The target is an MmcQ/YjbR family DNA-binding protein from Desulfovibrio.

Target sequence: MPARGAILAYVREKFGTEPEYPWARYPHYAVLRHQQGRKWYALIMDVPPDRLGLAGDGPVEIINLKSDGALDLLISGTPGILPAYHMDKRHWVSILLDGGITPEELFALIDASHALTGGRAGGPRRHRMPLAK

Starting nanobody sequence: QLQLVESGGGLVQAGGSLRLSCTASGRIALWGWFRQGPGKEREFVARIFYVSSSTYYADSVKGRFTISRDNAKNTLYLQMNSLKSEDTAVYYCAALDPPDGSSGSPKVSWGKGTRVTVSS

A model of the two together, with the target as the first chain:
Amino acid sequence: MPARGAILAYVREKFGTEPEYPWARYPHYAVLRHQQGRKWYALIMDVPPDRLGLAGDGPVEIINLKSDGALDLLISGTPGILPAYHMDKRHWVSILLDGGITPEELFALIDASHALTGGRAGGPRRHRMPLAK
Amino acid sequence: QLQLVESGGGLVQAGGSLRLSCTASGRIALWGWFRQGPGKEREFVARIFYVSSSTYYADSVKGRFTISRDNAKNTLYLQMNSLKSEDTAVYYCAALDPPDGSSGSPKVSWGKGTRVTVSS
Repeated sequence: MPARGAILAYVREKFGTEPEYPWARYPHYAVLRHQQGRKWYALIMDVPPDRLGLAGDGPVEIINLKSDGALDLLISGTPGILPAYHMDKRHWVSILLDGGITPEELFALIDASHALTGGRAGGPRRHRMPLAK
Repeated sequence: QLQLVESGGGLVQAGGSLRLSCTASGRIALWGWFRQGPGKEREFVARIFYVSSSTYYADSVKGRFTISRDNAKNTLYLQMNSLKSEDTAVYYCAALDPPDGSSGSPKVSWGKGTRVTVSS
């Protein structure tokens, strides 16, 4: 199962990404952004399992990734891939890091998210926290 | 560029069986089958992860269809048993493209489709 550290090493090596922690209240929430254009392509969070409709006591780690309609259909129903947590559900998915996905599979989805969000300079920055209603 | 070529479609009587194949030109992390009936939107049928062999099926085909792959031949299969008239559609193979984009254009690649007609 992919650990947060493996994900961070992967995106550093492949995309030159360094994680950003823009919310002091949520010091472990990591935003992964393009070097150019500053559009984010991933958000790593630790969330209470009941917020995801899951059983359990301790927080679970997810990564939120950009998707599109065709990709959503292809990954729909996969164990450990959930509707986006507090992100636009039509354009994002949430993936449990301990939900059975392999590192190779996750990295393919990260690459897809990076590509879906790339190619445009000067995209708007997003600072709004999508959690905790 | 990833290319997908489907085969195995045809005319079959209700209750019969067909096996569809899809051969890919390159490495795949995730792929599956979709279908589009006359006048309908394209709908999901089944998918499989390349490495883990994790599978998932639409409710309408569970127990009748089996997705599988042969990694040595880079080929995805859909075994369709107990076919019904509502299974009549063009069946498409779809796969997540390798994310090696100098273009930065991610996509799901689609085959051209293979037609399945189930007659009563």

All structures here are computer models, so every effect on binding is a prediction and not a measurement.

## Round 1: R47Q

The binder mutation R47Q (numbered sequentially along the chain) is predicted to be strongly beneficial. R47 lies against target L74 and T78, where a helix gives way to a loop, and hydrogen bonds to T78. Glutamine keeps a bond to T78 while also resting on target G77 and bonding to its backbone. Binder F44 now reaches G77 too. A shorter, neutral amide probably suits this uncharged loop better than arginine does. The variant becomes the incumbent, the design on which further mutations are made.

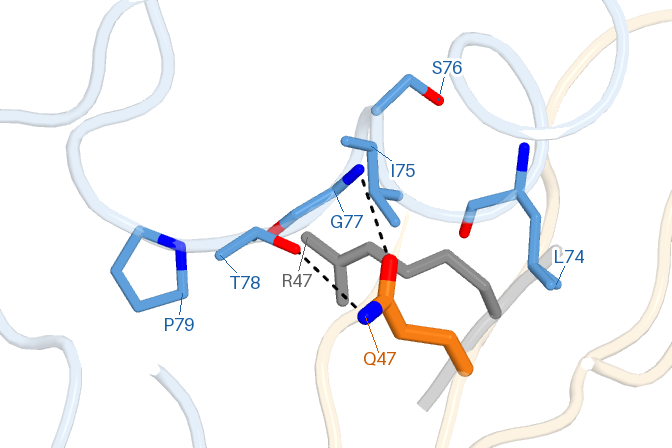
R47Q beside target L74, G77 and T78, with the old side chain in gray, the new one in orange and target residues in blue. Throughout, dashed lines are the polar contacts of just the one model drawn; the text goes by what most predictions agree on, which may be fewer bonds.

## Round 2: P106N

P106N is predicted to be neutral. The proline, in the binder's CDR3 loop, touches A112, A115 and L116 on a target helix, whereas asparagine reaches only L116. Giving up the alanines has no clear cost, which suggests that little depends on this packing. The incumbent stays.

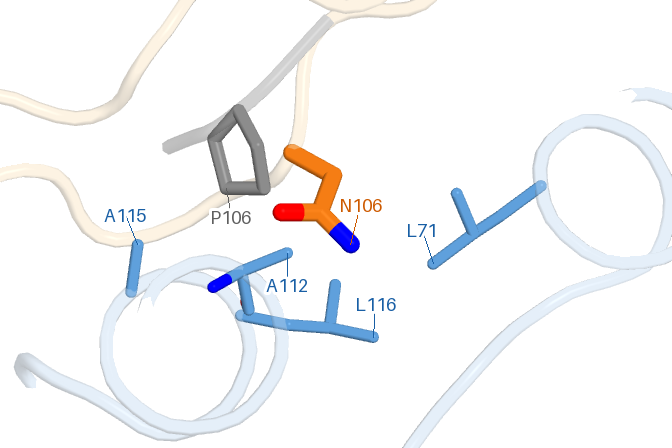
P106N with target A112, A115 and L116.

## Round 3: P106W

The prediction for P106W is also neutral. Tryptophan covers target D111, A112 and A115 and leaves L116, while binder V51 picks up target E105. Since proline, a small amide and a large aromatic all fare about equally, position 106 appears tolerant. The incumbent keeps its proline.

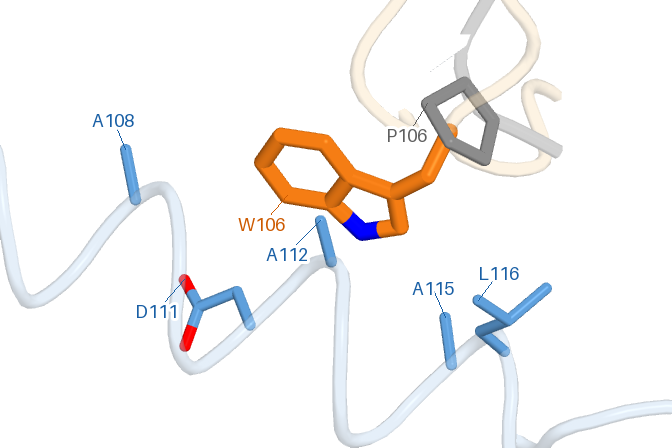
P106W with target D111, A112, A115 and L116.

## Round 4: Q47S+A94M

Q47S+A94M is predicted to be strongly deleterious and is not carried forward. In the incumbent, Q47 hydrogen bonds to target G77 and T78, and A94 only grazes target L74. The variant cannot be placed reliably on the target, so its contacts are unknown. Serine may be too short to reach the loop, or methionine may crowd L74, but the two effects cannot be separated.

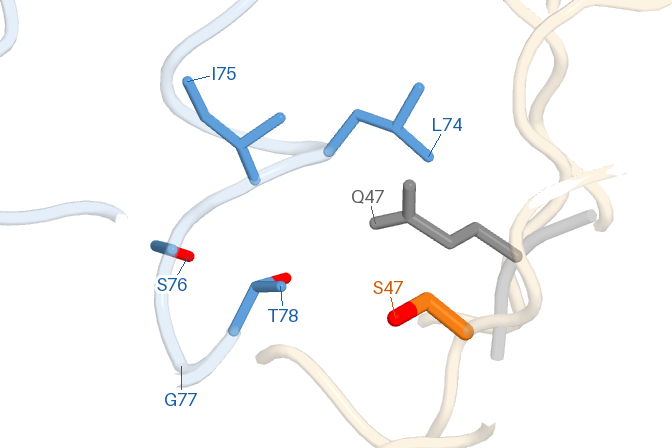
Q47S with the target stretch from L74 to T78.

## Round 5: W31L+F49W

Together, W31L+F49W are predicted to be beneficial. F49 sits against target T78, E105 and L109. Tryptophan retains these, extends to A108 and hydrogen bonds to T78, which a phenylalanine side chain cannot do. W31 only brushes target L74, and L31 has no lasting contact. Binder Q47 also trades its bond to the target backbone at G77 for bonds at L74 and T78.

The contacts point to position 49, although this round alone cannot assign the credit. Both mutations enter the incumbent.

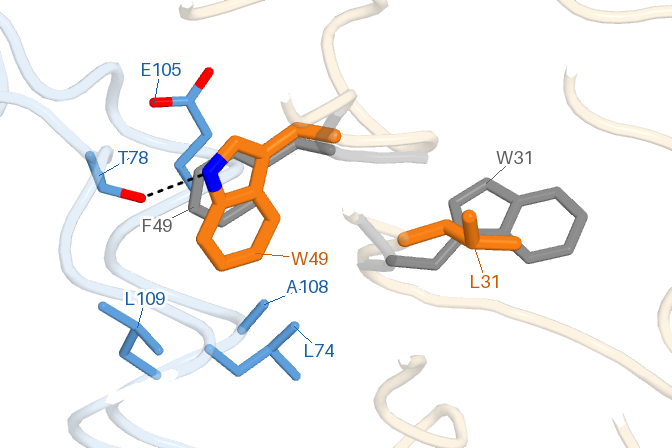
W31L+F49W with target L74, T78, E105, A108 and L109.

## Round 6: S54G+Y56L

S54G+Y56L is predicted to be deleterious. In the incumbent, S54 and Y56 each hydrogen bond to target E105, and the tyrosine also lies against T78 and P79. In the variant the binder shifts, G54 makes no consistent contact, and L56 touches only target G77. Removing hydroxyl partners from the glutamate is a plausible cause, though neither mutation is tested alone. The incumbent stands.

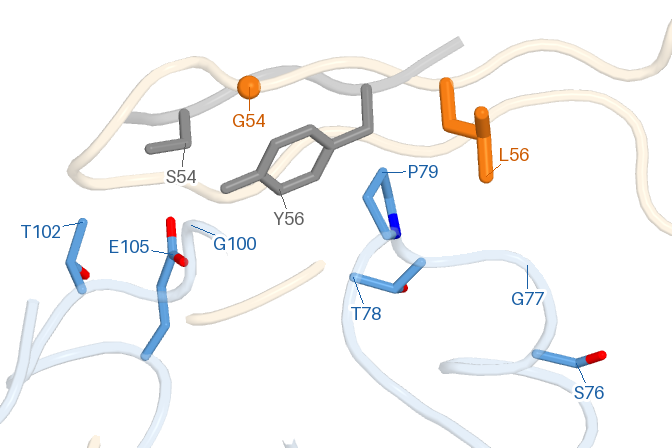
S54G+Y56L with target G77, T78, P79 and E105.

## Round 7: Y56M+S102K

For Y56M+S102K, the predicted effect is strongly deleterious. Methionine touches target G77 and P79 but cannot replace tyrosine's hydrogen bond to E105. That glutamate also loses its bond from binder S54 and its packing with S52, and binder W49 leaves target A108. Binder position 102 has no stable contact as either serine or lysine, so suspicion falls on Y56M, without proof. Neither mutation is kept.

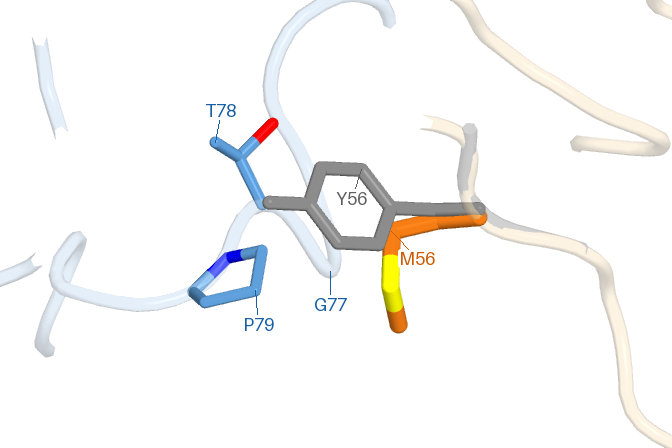
Y56M with target G77, T78 and P79, the old binder superimposed on the new pose.

## Round 8: W49F

W49F on its own is predicted to be deleterious. The smaller ring touches only target E105, giving up A108, L109 and T78, including the hydrogen bond. Binder Q47 also loses bonds to target T78 and the L74 backbone, though it regains the one to G77. Because L31 is unchanged, this comparison supports tryptophan as the source of the gain in round 5. The incumbent retains W49.

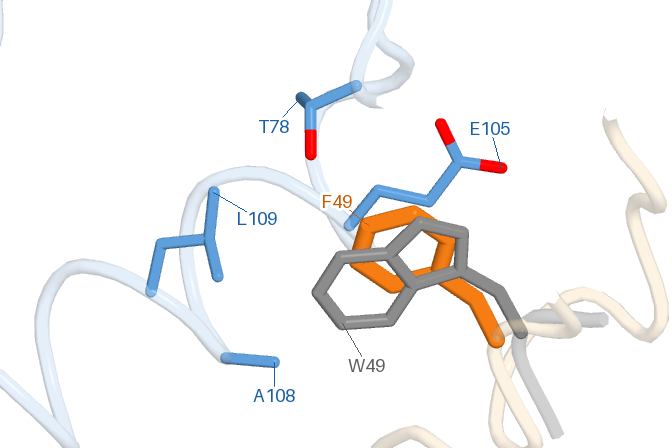
W49F with target T78, E105, A108 and L109.

## Round 9: L30N+G32L

The pair L30N+G32L is predicted to be strongly deleterious. L30 makes nonpolar contact with target L74 and I75, and G32 lies just within reach of L74. No dependable model of the variant complex emerges. Asparagine would put a polar group against a hydrophobic patch, and leucine would add bulk where there is no side chain, so either could be responsible. The incumbent is unchanged.

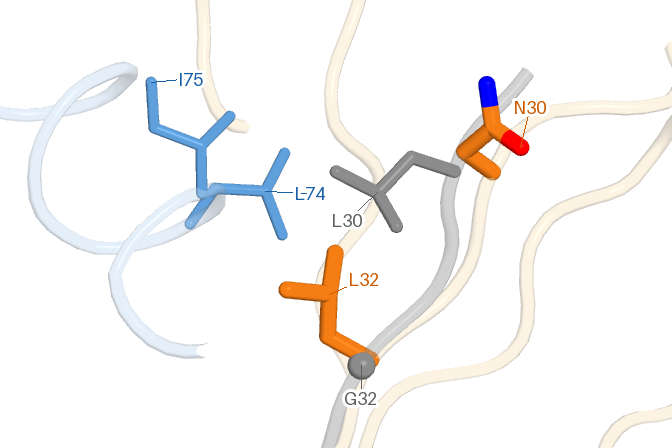
L30N+G32L with target L74 and I75, the variant superimposed on the earlier design's pose.

## Round 10: W49F+S54T

A strongly deleterious effect is predicted for W49F+S54T, and the pair is dropped. F49 touches target T78 and E105 but loses A108, L109 and the bond to T78. Elsewhere, binder L30, S52 and L96 lose their packing against target I75, E105 and L71, respectively.

The setback exceeds that of W49F alone, even though T54 still hydrogen bonds to target E105. Threonine's extra methyl group may disturb the local fit, but its own contacts do not explain the difference.

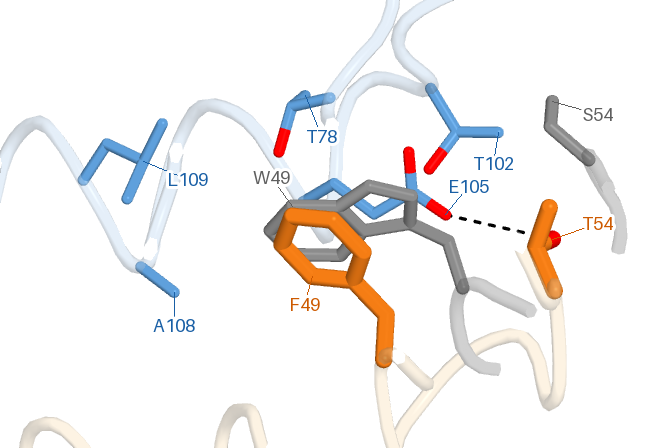
W49F+S54T with target T78, E105, A108 and L109.

## Round 11: I28T+W49M

I28T+W49M is predicted to be strongly deleterious, and the variant's position on the target is uncertain. I28 has no persistent target contact, whereas W49 spans from the target loop at T78 to the helix bearing E105, A108 and L109. A flexible methionine may fill that space poorly, although I28T could also act by altering the binder's own loop. The incumbent remains.

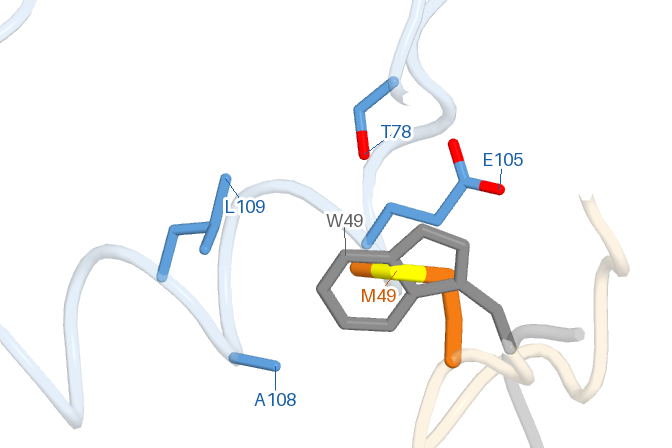
W49M with target T78, E105, A108 and L109.

## Round 12: Y56W

The single mutation Y56W is predicted to be strongly deleterious. Tryptophan rests on target G77 and P79 without bonding to E105, and the binder shifts. As in round 7, binder S54 loses its bond to E105, S52 its packing there, and W49 its contact with target A108. Aromatic character is evidently not enough. Leucine, methionine and tryptophan all lack tyrosine's hydroxyl, which probably helps hold this part of the binder against the glutamate. Y56 stays.

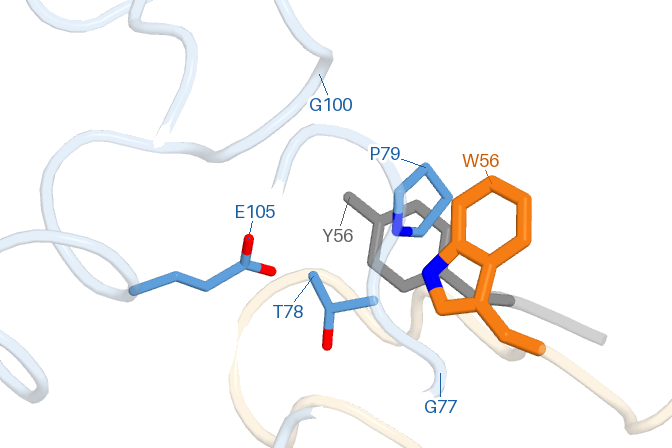
Y56W with target G77, T78, P79 and E105.

## Round 13: S54K

S54K is predicted to be strongly deleterious. A lysine near target E105 might be expected to form a salt bridge, yet it only skims G100, T102 and E105. The serine's hydrogen bond disappears, as does the packing of binder S52 against E105. Together with the threonine result, this suggests that a small, well-placed donor matters more here than opposite charge. The incumbent keeps S54.

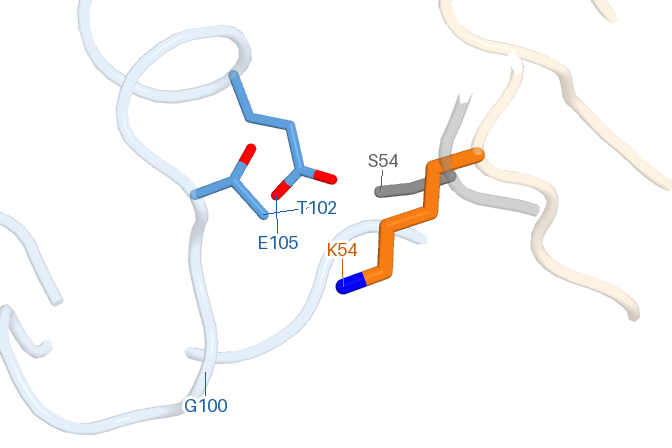
S54K with target G100, T102 and E105.

## Round 14: Q47R+W49F

Combining Q47R+W49F is predicted to be strongly deleterious. The pair replaces the glutamine that bonds to target L74 and T78 and the tryptophan that bonds to T78, and the resulting complex is too uncertain to interpret. W49F alone costs less, so arginine probably adds a penalty of its own, in line with round 1. The incumbent holds.

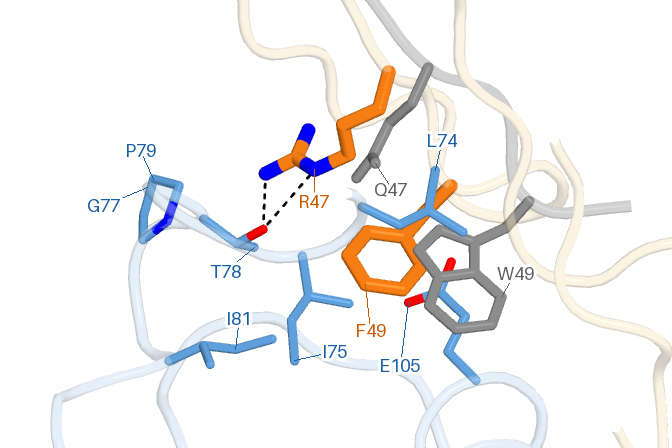
Q47R+W49F with target L74, G77, T78 and E105.

## Round 15: L30F+Y56W

For L30F+Y56W, the prediction is strongly deleterious, with no trustworthy placement of the binder. The mutations alter both the packing of L30 against target L74 and I75 and the bond from Y56 to target E105. Since Y56W is very costly by itself, the result says little about phenylalanine at position 30. Neither is carried forward.

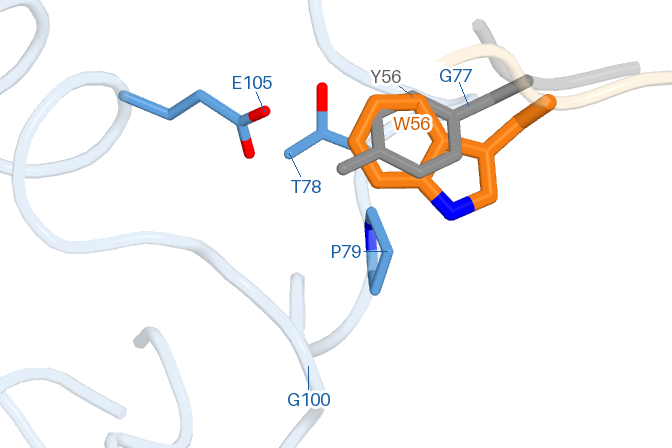
Y56W with target G77, T78, P79 and E105, the variant superimposed on the earlier design's pose.

## Round 16: L30I+W49F

L30I+W49F is predicted to be beneficial and gives a new incumbent. I30 touches target L74 but no longer I75. F49 gives up target A108 and the bond to T78, yet stays against T78, E105 and L109, a wider reach than in round 8. Binder Q47 now packs against target I75 and bonds to the backbone of G77 in place of L74.

This variant differs from the deleterious one of round 8 only by L30I, so isoleucine makes the difference when F49 is present. Its branched shape may let neighboring residues settle better, though its own contacts show no gain. A mutation that hurts alone can thus belong to a better combination.

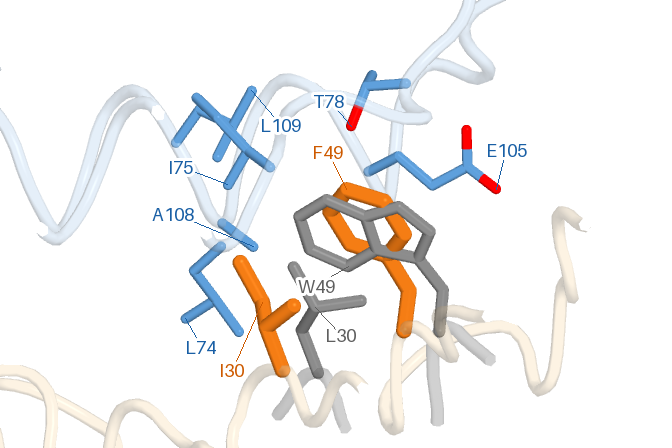
L30I+W49F with target L74, I75, T78, E105 and L109.

## Round 17: Q47R

Q47R is predicted to be strongly deleterious. Arginine still hydrogen bonds to target T78, but loses glutamine's packing against I75 and G77 and its bond to the G77 backbone. Binder F44 leaves G77, F49 leaves target L109, and S54 no longer bonds to target E105. New contacts from binder L96 and P99 do not compensate. As in round 1, glutamine seems to fit this loop better, and it is retained.

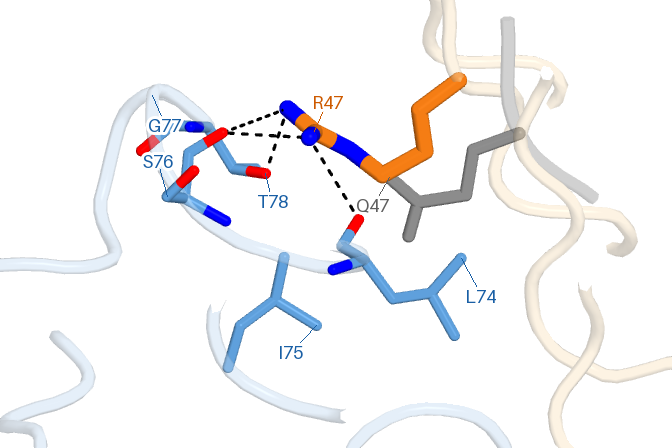
Q47R with the target stretch from L74 to T78.

## What the target wants from a binder

The best design overall is that of round 16, which is predicted to bind far better than the start and has a confidently modeled interface. It carries L30I+W31L+R47Q, with position 49 back at phenylalanine.

Final sequence: QLQLVESGGGLVQAGGSLRLSCTASGRIAILGWFRQGPGKEREFVAQIFYVSSSTYYADSVKGRFTISRDNAKNTLYLQMNSLKSEDTAVYYCAALDPPDGSSGSPKVSWGKGTRVTVSS

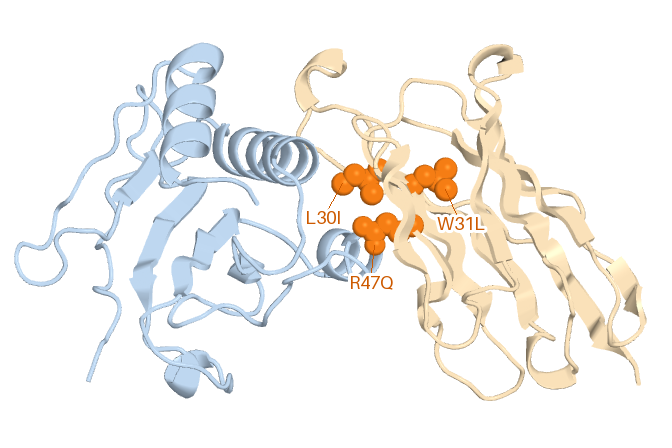
The final complex, with the target in pale blue, the binder in pale orange and side chains that differ from the start as orange spheres.

The predictions favor nonpolar side chains over the target's helical patch of A70, L71, L73 and L74, supplied here by binder I30, F34, V108 and W110. Beside it, the target loop at G77 and T78 is best served by glutamine at binder position 47, whose neutral amide can bond to exposed backbone. Position 49 favors an aromatic ring reaching from target T78 to E105 and L109. Tryptophan is better alongside L30, while phenylalanine does well alongside I30, where tryptophan is untested.

Around target E105, the models favor hydrogen bonds from binder S52, S54 and Y56, with a small hydroxyl side chain at 54 and tyrosine at 56. Binder position 106 tolerates varied chemistry, and L31 has no demonstrated benefit of its own.

The predictions argue against arginine at 47, lysine and probably threonine at 54, and tryptophan at 56. Leucine or methionine at 56, methionine at 49, serine at 47, asparagine at 30 and added bulk at 32 or 94 also warrant caution, though each appears only in a deleterious pair.